Biochemist: The target is bS18, a protein of the bacterial small ribosomal subunit. Its site mixes arginines and glutamates with greasy side chains and exposed loop backbone. How can one antibody Fv satisfy all of these?

The target sequence: MPIKRTRQTVCLLCTHNVDAVTFRDTDVLRRFISSQNKILPRKKTGSCTKHQRSIAREIKRAREMGLLGYRGQ

The starting Fv: VH: QVHLVQSGAEVKKPGASVKVSCKASGYTFTAGAIHWVRQAPGQRLEWMGWINPLFGDTRYSQKFQDRVTITRDTSASTAYMELSSLRSEDTAVYYCALFNLDRGGRLSAIWGQGTMVTVSS VL: DIVMTQSPDSLAVSLGERATINCKSSQNLLDSDSKENLLAWYQQKPGQPPKLLFYWASSRASGVPDRFSGSGSGTDFTLTISSLQAEDVAVYYCHQLLRSPQTFGGGTKVEIK

The two are predicted to dock like this:
């Protein structure tokens, strides 16, 4: 049975040709972090595997540099 | 505007501990990590670690990891750095600093006024 | 640890003349993801905390006069004051943010000749 894509969330980063999110893009990165400071899973973010890996990597890098906090608002 | 105000100077004997406070104002305290950096007289700046105030997670320089503890009290908008087993070599000015990236990826750095800690017998 | 080496240790320059401060890192500071060199410059006057001048090697911080410039890439970086003024007498530090622990250069003291 071929797998259909019609029921899955489309990756907004792919749709908008956003290829280079880095640790500098803290506002974007914060959208992928839960209220408990965990990196959100793909199911909740709707990102493709490639973008999810990139976002997760850049979040970890921003944390290690001490440049990423939580914005509760 | 954004201010970091540190506790006053301290004189300690070898083997004691010191706890320096850093009170933040003018921004949401949980929005950025607080770094701790020290400077011995006539010496270079030396990074000690940071705390992310929302959940209290930290990173320490390996040099200080067994003697430094960085904490915070979010209700008081205050970060703390505690250094134990003090030696004369720990005589320094201790700074807290807020490093923040804005929407455009611009770095800003706000430093506290510094706290002189003198360790002598 | 990434070792940051500044030269010279001190520099005496006449008013209105160019001051050149060098910083060399023991490892390449170019971040492949962002394409930025993760290096900052600070000015520190006696009894004061450091003041950020440049980040990512060449990006000017707010309020920094045009006579200051930052350049370089990889392992070699330069802070230049094109026309030294009296208020520029200070110690200048480079700072790498690429690897933990973050490290600073030994400083360059700039004085008026």
């Amino acid at each position: 049975m071929p797998i259909k894509r019609t029921r899955q969330t489309v990756c907004l980063l792919c749709t908008h040709n956003v290829d280079a999110v880095t640790f500098r893009d803290t506002d974007v990165l914060r959208r992928f972090i839960s209220s408990q400071n965990k990196i959100l899973p793909r199911k909740k973010t709707g990102s493709c595997t490639k973008h999810q890996r990139s976002i997760a990597r850049e979040i970890k890098r921003a944390r290690e540099m001490g440049l990423l906090g939580y914005r509760g608002q | 505007q954004v201010h970091l105000v540190q506790s006053g100077a301290e004189v300690k004997k070898p083997g004691a501990s010191v706890k320096v406070s850093c009170k933040a104002s003018g921004y949401t305290f949980t929005a950025g990590a607080i770094h701790w950096v020290r400077q011995a007289p006539g010496q270079r700046l030396e990074w000690m670690g940071w705390i992310n105030p929302l959940f209290g997670d930290t990173r320490y320089s390996q040099k200080f990891q067994d003697r430094v503890t960085i904490t915070r009290d979010t209700s008081a908008s205050t970060a703390y750095m505690e250094l134990s087993s003090l030696r004369s070599e720990d005589t320094a000015v201790y700074y807290c600093a807020l490093f923040n990236l804005d929407r455009g990826g611009r770095l800003s750095a706000i430093w506290g006024q510094g706290t002189m800690v003198t360790v002598s017998s | 640890d990434i070792v940051m080496t500044q030269s010279p240790d001190s520099l005496a320059v006449s008013l209105g003349e160019r001051a050149t401060i060098n910083c060399k890192s023991s490892q390449n500071l170019l971040d492949s993801d962002s394409k930025e060199n993760l290096l900052a410059w600070y000015q520190q006057k006696p009894g004061q905390p450091p003041k950020l001048l440049f980040y990512w090697a060449s990006s000017r911080a707010s309020g920094v006069p045009d006579r200051f410039s930052g350049s370089g890439s990889g392992t070699d970086f330069t802070l230049t004051i094109s026309s030294l003024q009296a208020e520029d007498v200070a110690v200048y530090y480079c700072h790498q943010l690429l690897r933990s622990p973050q490290t600073f250069g030994g400083g360059t003291k700039v004085e008026i000749k």

Structural biologist: Every structure and outcome here is computed, not measured. Numbering is sequential along each chain. Binder residues carry VH or VL, and the rest belong to the target. Each round is compared with the template, the best design so far, and only improvements carry forward.

Biochemist: Round 1 is VH L54D/VL R99Q. The leucine rests on Y70, and the arginine has no steady contact. Evaluate the effect on affinity.

Structural biologist: Predicted affinity increases, and both substitutions enter the template. VH D54 makes no steady contact and VL Q99 grazes E64, but the pose shifts and VH D57 settles against Y70. A less positive binder may suit this arginine-rich target.

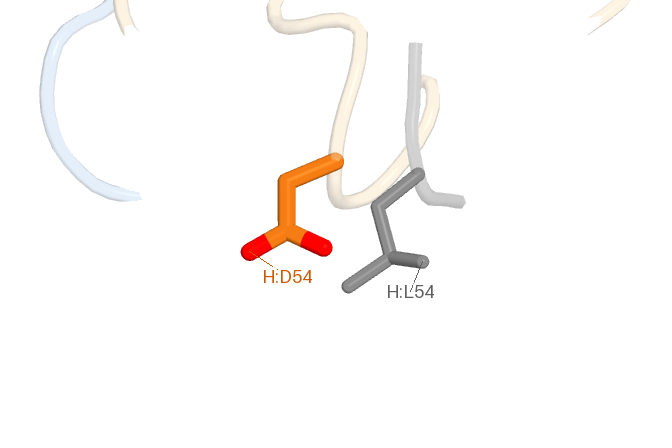
VH L54D, with the old binder laid onto the new pose and no target residue near enough to draw; close-ups show old side chains gray, new ones orange and target residues blue. These views use one predicted model apiece and draw its polar contacts as dashes; the discussion ignores those that don't recur across predictions.

Biochemist: VH G32 brushes G66 and L67, while VH D57 hydrogen-bonds to the backbone of Y70 and R71. How would binding shift with VH G32L/D57E?

Structural biologist: It is predicted to weaken. The pose moves, VH L32 grazes G69, and VH E57 hydrogen-bonds to Y70 without those backbone bonds. Glutamate may be too long to make them.

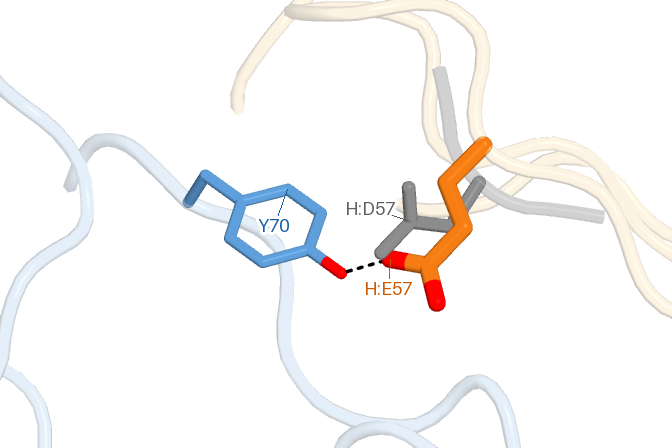
VH D57E beside target Y70, with the old binder laid onto the new pose.

Biochemist: VH R103 forms a salt bridge with D27, and VL L98 lies against R61, bonding to it through backbone. State how VH R103Y/VL L98D alters the interaction.

Structural biologist: The modelled interaction is greatly diminished. No reliable pose emerges, so there are no new contacts to show which substitution is responsible.

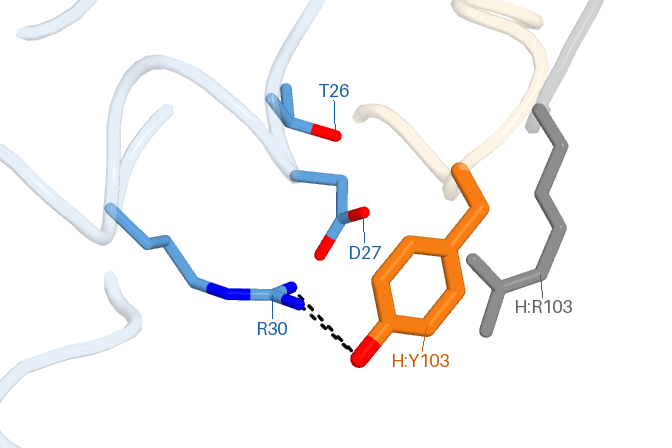
VH R103Y with target T26, D27 and R30.

Biochemist: VH F55 contacts N37, G69 and Q73, and VH F99 just reaches L67. Would VH F55L/F99Y strengthen the grip?

Structural biologist: No, the predicted grip is far weaker, with no dependable pose. Leucine may fail to replace the broad ring of VH F55, though this pair cannot establish that.

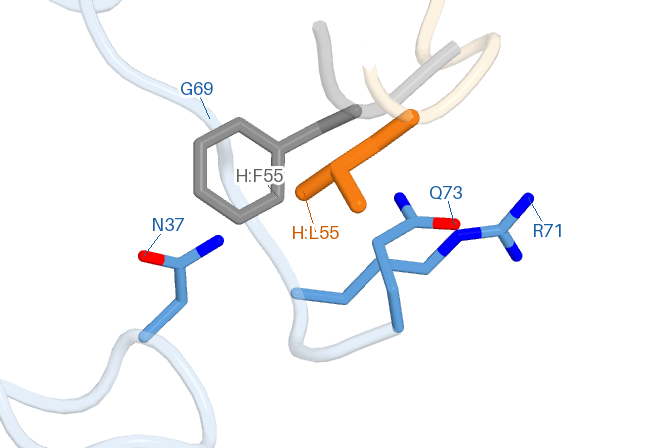
VH F55L laid onto the earlier pose, with target N37, G69, R71 and Q73.

Biochemist: VH L101 sits against F23 and L67, and VH R103 pairs with D27. What does VH L101Y/R103N do to affinity?

Structural biologist: Computed affinity decreases sharply, and the complex cannot be placed with confidence. Tyrosine may be too bulky for the leucine's space, but the asparagine's share is unknown.

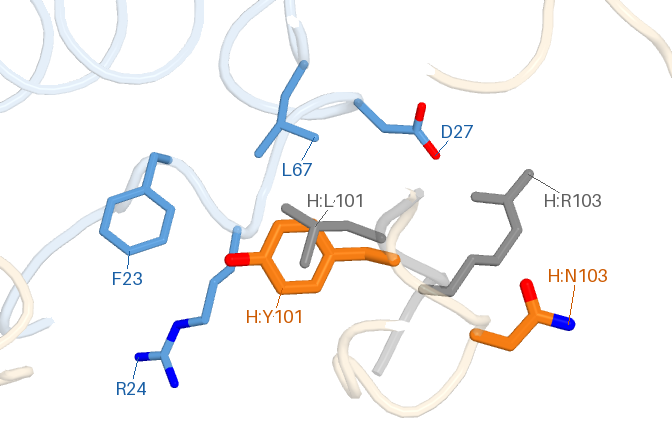
VH L101Y/R103N with target F23, R24, D27 and L67.

Biochemist: Round 6 is VH A31K/VL A57G. Neither alanine steadily touches the target. How would binding shift?

Structural biologist: It is expected to strengthen, so both join the template. Neither new residue makes steady contact either. Elsewhere, VH W50 gains Y70 and VL E36 gains F23, while VH R103 loses its salt bridge. The contacts offer no clear explanation.

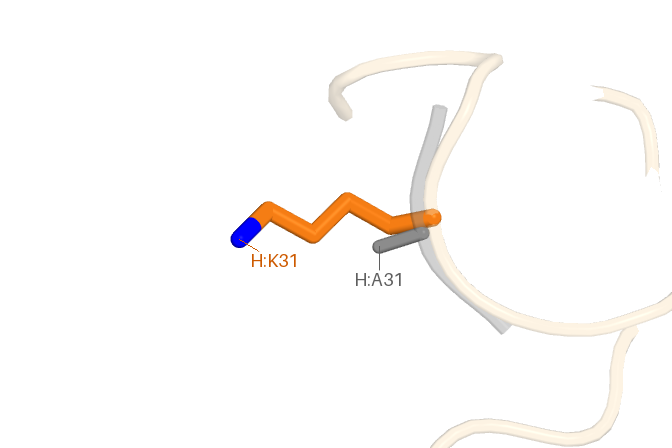
VH A31K, with no target residue close enough to draw.

Biochemist: VH D57 holds the backbone of Y70 and R71. VL D33 hydrogen-bonds to S54 and pairs with R57, though it lies near E58. How does VH D57H/VL D33L alter the interaction?

Structural biologist: The predicted interaction is diminished. VH H57 keeps the Y70 bond but loses R71, and VL L33 lies against A20, T22 and E58. The added nonpolar contact apparently does not repay the lost polar bonds.

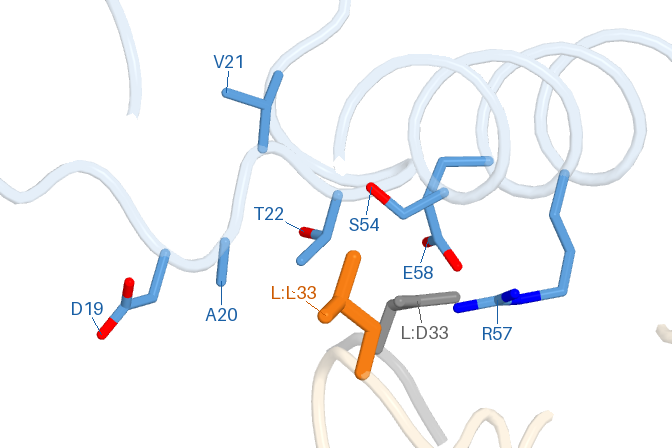
VL D33L with target A20, T22, S54, R57 and E58.

Biochemist: VL D31 forms a salt bridge with R61, close to E58, and VL E36 forms one with R24. Would VL D31N/E36Q strengthen the grip?

Structural biologist: No, the modelled grip weakens. VL N31 hydrogen-bonds to E58 and VL Q36 to R24, but both salt bridges go. Amides keep roughly the same shape, so charge probably matters here.

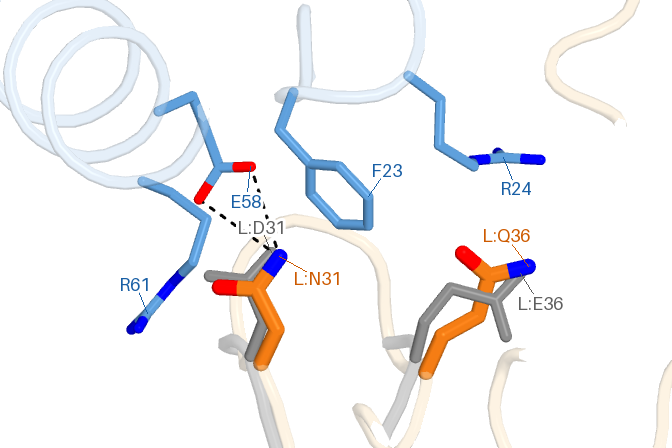
VL D31N/E36Q with target F23, R24, E58 and R61.

Biochemist: Besides pairing with R61, VL D31 touches F23, while VL Q99 grazes E64. Evaluate VL D31S/Q99Y.

Structural biologist: Predicted affinity decreases greatly, leaving no trustworthy pose. Serine cannot supply the charge for R61, and tyrosine might crowd the area around E64. Either could contribute.

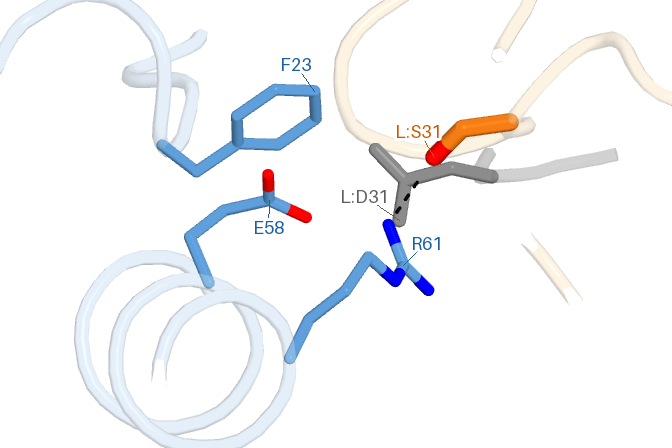
VL D31S with target F23, E58 and R61.

Biochemist: VH L101 now rests on R24 and L67, and VL S34 on T22 and F23. How would binding shift with VH L101A/VL S34D?

Structural biologist: It is predicted to weaken greatly. VH A101 only skims its neighbours, and VL D34 leaves T22 and F23 to pair with R57 and R61, close to E58. VL D31 also loses F23. The new salt bridges seem a poor trade for that packing.

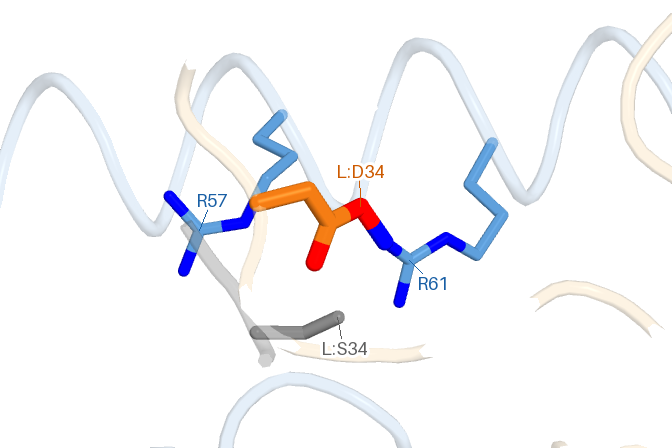
VL S34D with target R57 and R61, the old binder laid onto the new pose.

Biochemist: VH D57 lies along G69, Y70 and R71, and VL L97 touches M65. State how VH D57Y/VL L97N alters the interaction.

Structural biologist: The computed interaction is severely diminished, without a reliable pose. Tyrosine probably cannot reproduce aspartate's compact bonding to the backbone, and polar asparagine is a poor partner for methionine.

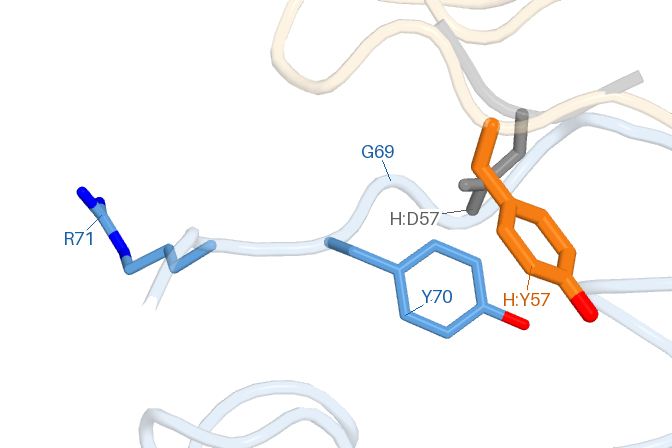
VH D57Y with target G69, Y70 and R71.

Biochemist: Round 12 is VH P53L/A109I, at positions without steady target contact. Would it strengthen the grip?

Structural biologist: Yes, predicted binding strengthens, and this becomes the template. Neither new residue steadily touches the target, but VH H35 gains packing with M65 and VL W56 with R24. The effect may be indirect, through the shape of the binder's loops.

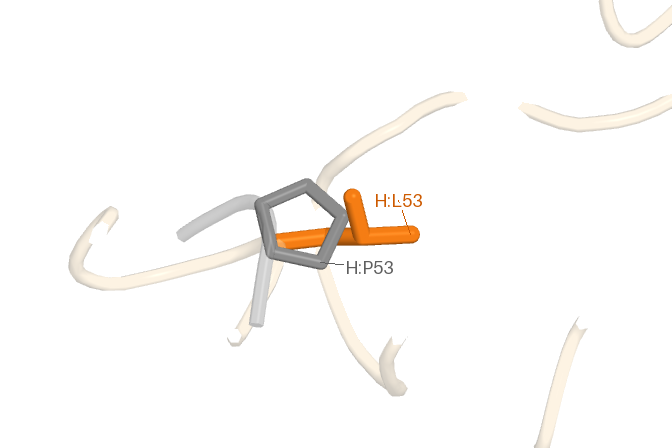
VH P53L, with no target residue close enough to draw.

Biochemist: VL S32 brushes R57, and VL S34 sits against T22 and F23. Evaluate the effect of VL S32T/S34P on affinity.

Structural biologist: Modelled affinity decreases sharply. VL T32 makes backbone hydrogen bonds to R57 and R61, and VL P34 moves to A20, E58 and R61. Meanwhile VL D31 loses F23 and VL D33 its salt bridge with R57. Proline's rigid backbone may reshape the loop.

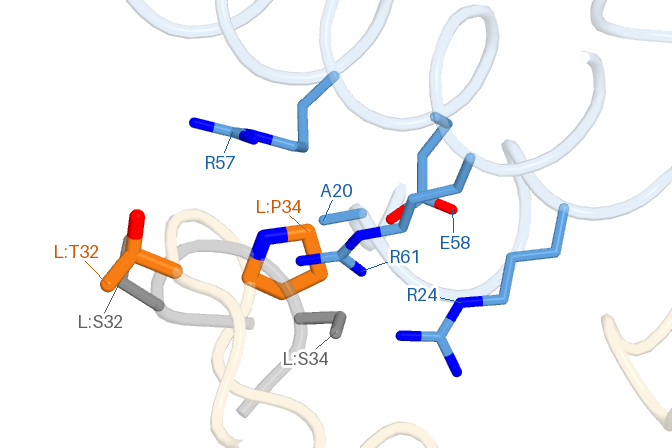
VL S32T/S34P with target A20, R24, R57, E58 and R61, the old binder laid onto the new pose.

Biochemist: VL L38 touches F23 and M65, and VL L97 also meets M65. How would binding shift with VL L38G/L97Y?

Structural biologist: It is expected to weaken greatly. VL Y97 still reaches M65, but VL G38 has no steady contact. Removing that side chain probably leaves a gap beside two hydrophobic target residues.

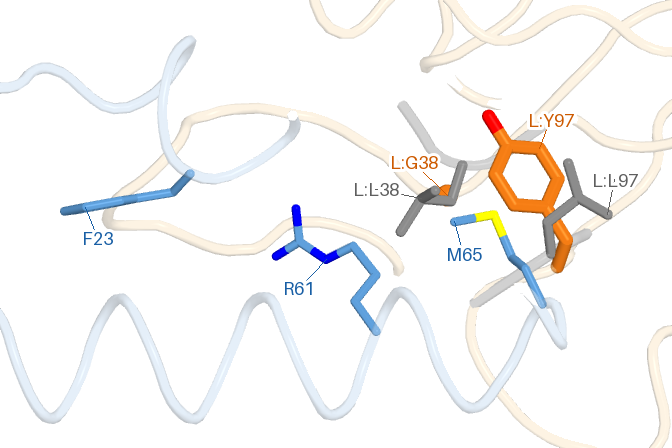
VL L38G/L97Y with target F23, R61 and M65.

Biochemist: VH G105 just reaches R24, and VL D31 pairs with R61. How does VH G105Y/VL D31N alter the interaction?

Structural biologist: The predicted interaction is diminished. VH Y105 lies against R24 and D25, while VL N31 again trades the R61 salt bridge for a hydrogen bond to E58. That echoes round 8 and points to the lost charge, though neither round isolates it.

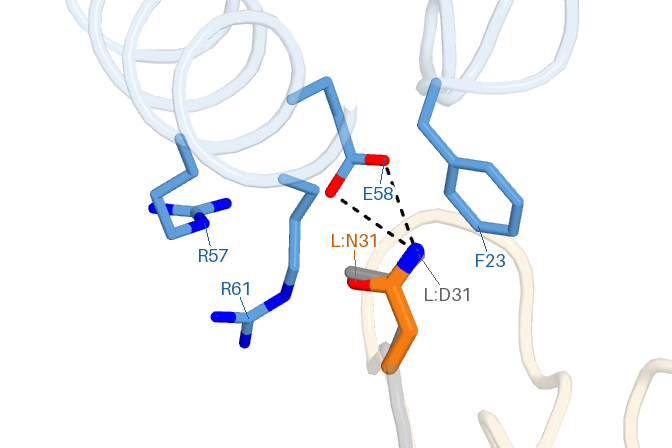
VL D31N with target F23, R57, E58 and R61.

Biochemist: VH G32 skims G66 and L67, and VH D57 contacts G69 and bonds to the Y70 backbone. Would VH G32T/D57L strengthen the grip?

Structural biologist: No, the computed grip is much weaker. VH T32 keeps the same light contacts, but VH L57 merely grazes Q73. Leucine's side chain cannot hydrogen-bond, which is a likely cause.

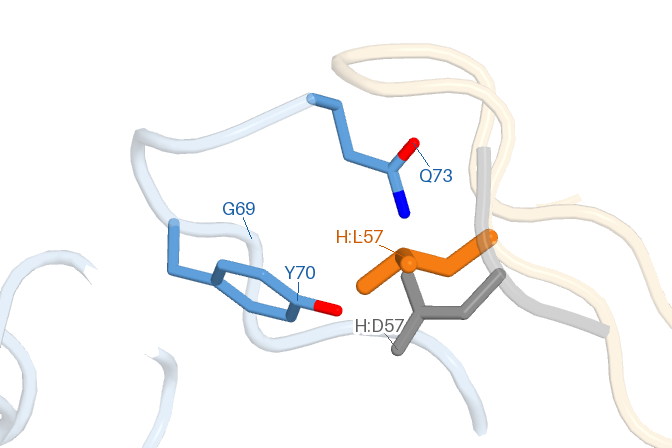
VH D57L with target G69, Y70 and Q73.

Biochemist: VH K31A/VL Q99R restores two starting residues. The lysine has no steady contact, and the glutamine brushes E64. Evaluate the effect.

Structural biologist: There is no discernible effect on predicted affinity, and the template stays. VH A31 has no steady contact, and VL R99 sits near the like-charged R61. This hints that VH L54D and VL A57G mattered more in their rounds, unless the two reversions offset each other.

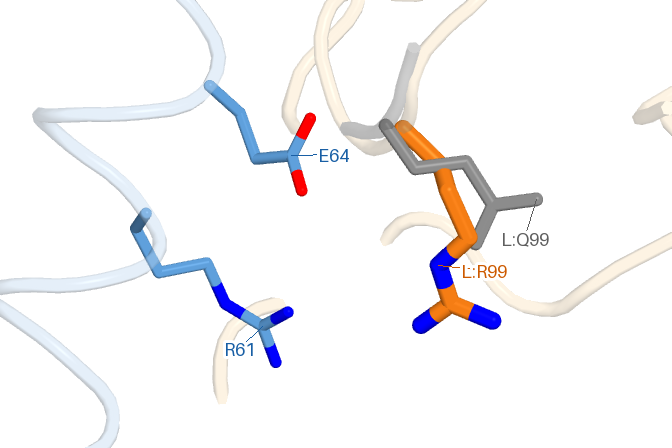
VL Q99R with target R61 and E64.

Biochemist: VH F99 lightly touches M65 and L67, and VH G105 grazes R24. How would binding shift with VH F99Y/G105P?

Structural biologist: It is not predicted to shift, so neither is kept. VH Y99 makes the same light contacts, and VH P105 rests on R24. Tyrosine seems tolerated, making VH F55L the likelier cause of the loss in round 4.

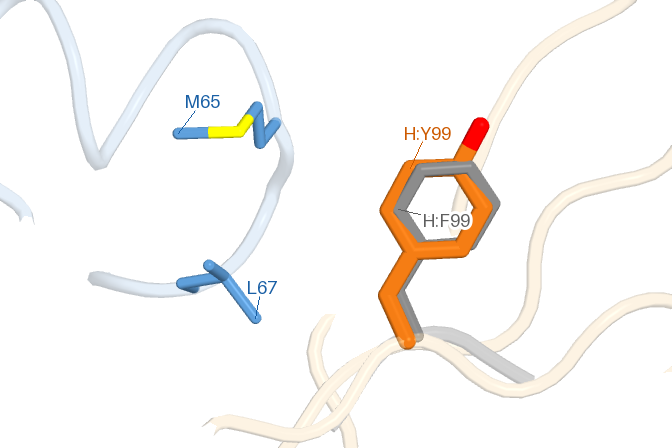
VH F99Y with target M65 and L67.

Biochemist: Which design is best overall?

Structural biologist: The round 12 template, carrying VH A31K/P53L/L54D/A109I and VL A57G/R99Q. Its predicted binding is far better than the starting design's, with moderate confidence in the interface.

Its sequence: VH: QVHLVQSGAEVKKPGASVKVSCKASGYTFTKGAIHWVRQAPGQRLEWMGWINLDFGDTRYSQKFQDRVTITRDTSASTAYMELSSLRSEDTAVYYCALFNLDRGGRLSIIWGQGTMVTVSS VL: DIVMTQSPDSLAVSLGERATINCKSSQNLLDSDSKENLLAWYQQKPGQPPKLLFYWGSSRASGVPDRFSGSGSGTDFTLTISSLQAEDVAVYYCHQLLQSPQTFGGGTKVEIK

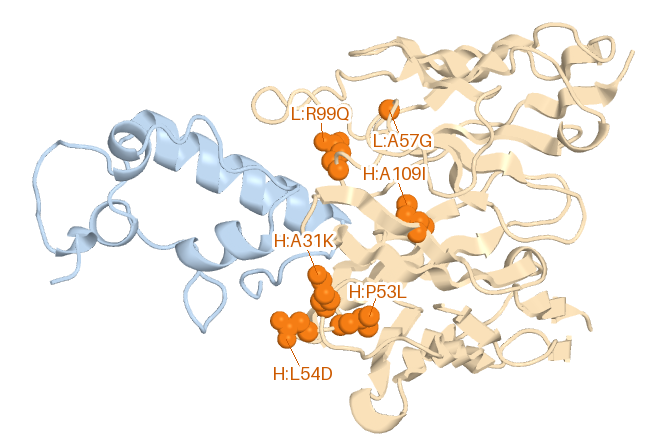
The whole final complex, with the target pale blue, the binder pale orange and side chains that differ from the start as orange spheres.

Biochemist: So what does this target want from a binder?

Structural biologist: The predictions favor acids facing its arginines: VL D31 at R61, VL D33 at R57 and VL E36 at R24. They favor hydrophobic cover for F23, M65 and L67, supplied by VL L38, VL W56, VL L97, VH W50 and VH L101, with small VL S34 beside T22 and F23. Around G69 and Y70, they favor aromatic VH F55 and a short hydrogen-bond acceptor, VH D57.

Substitutions come in pairs here, so individual roles remain inferences. Still, the predictions argue against neutralizing those acids, replacing VH D57 with something larger or greasier, shrinking the contacting leucines, or trading F23 packing for new polar bonds. The predicted gains all come from keeping these contact residues and changing positions with little or no hold on the target in the final pose.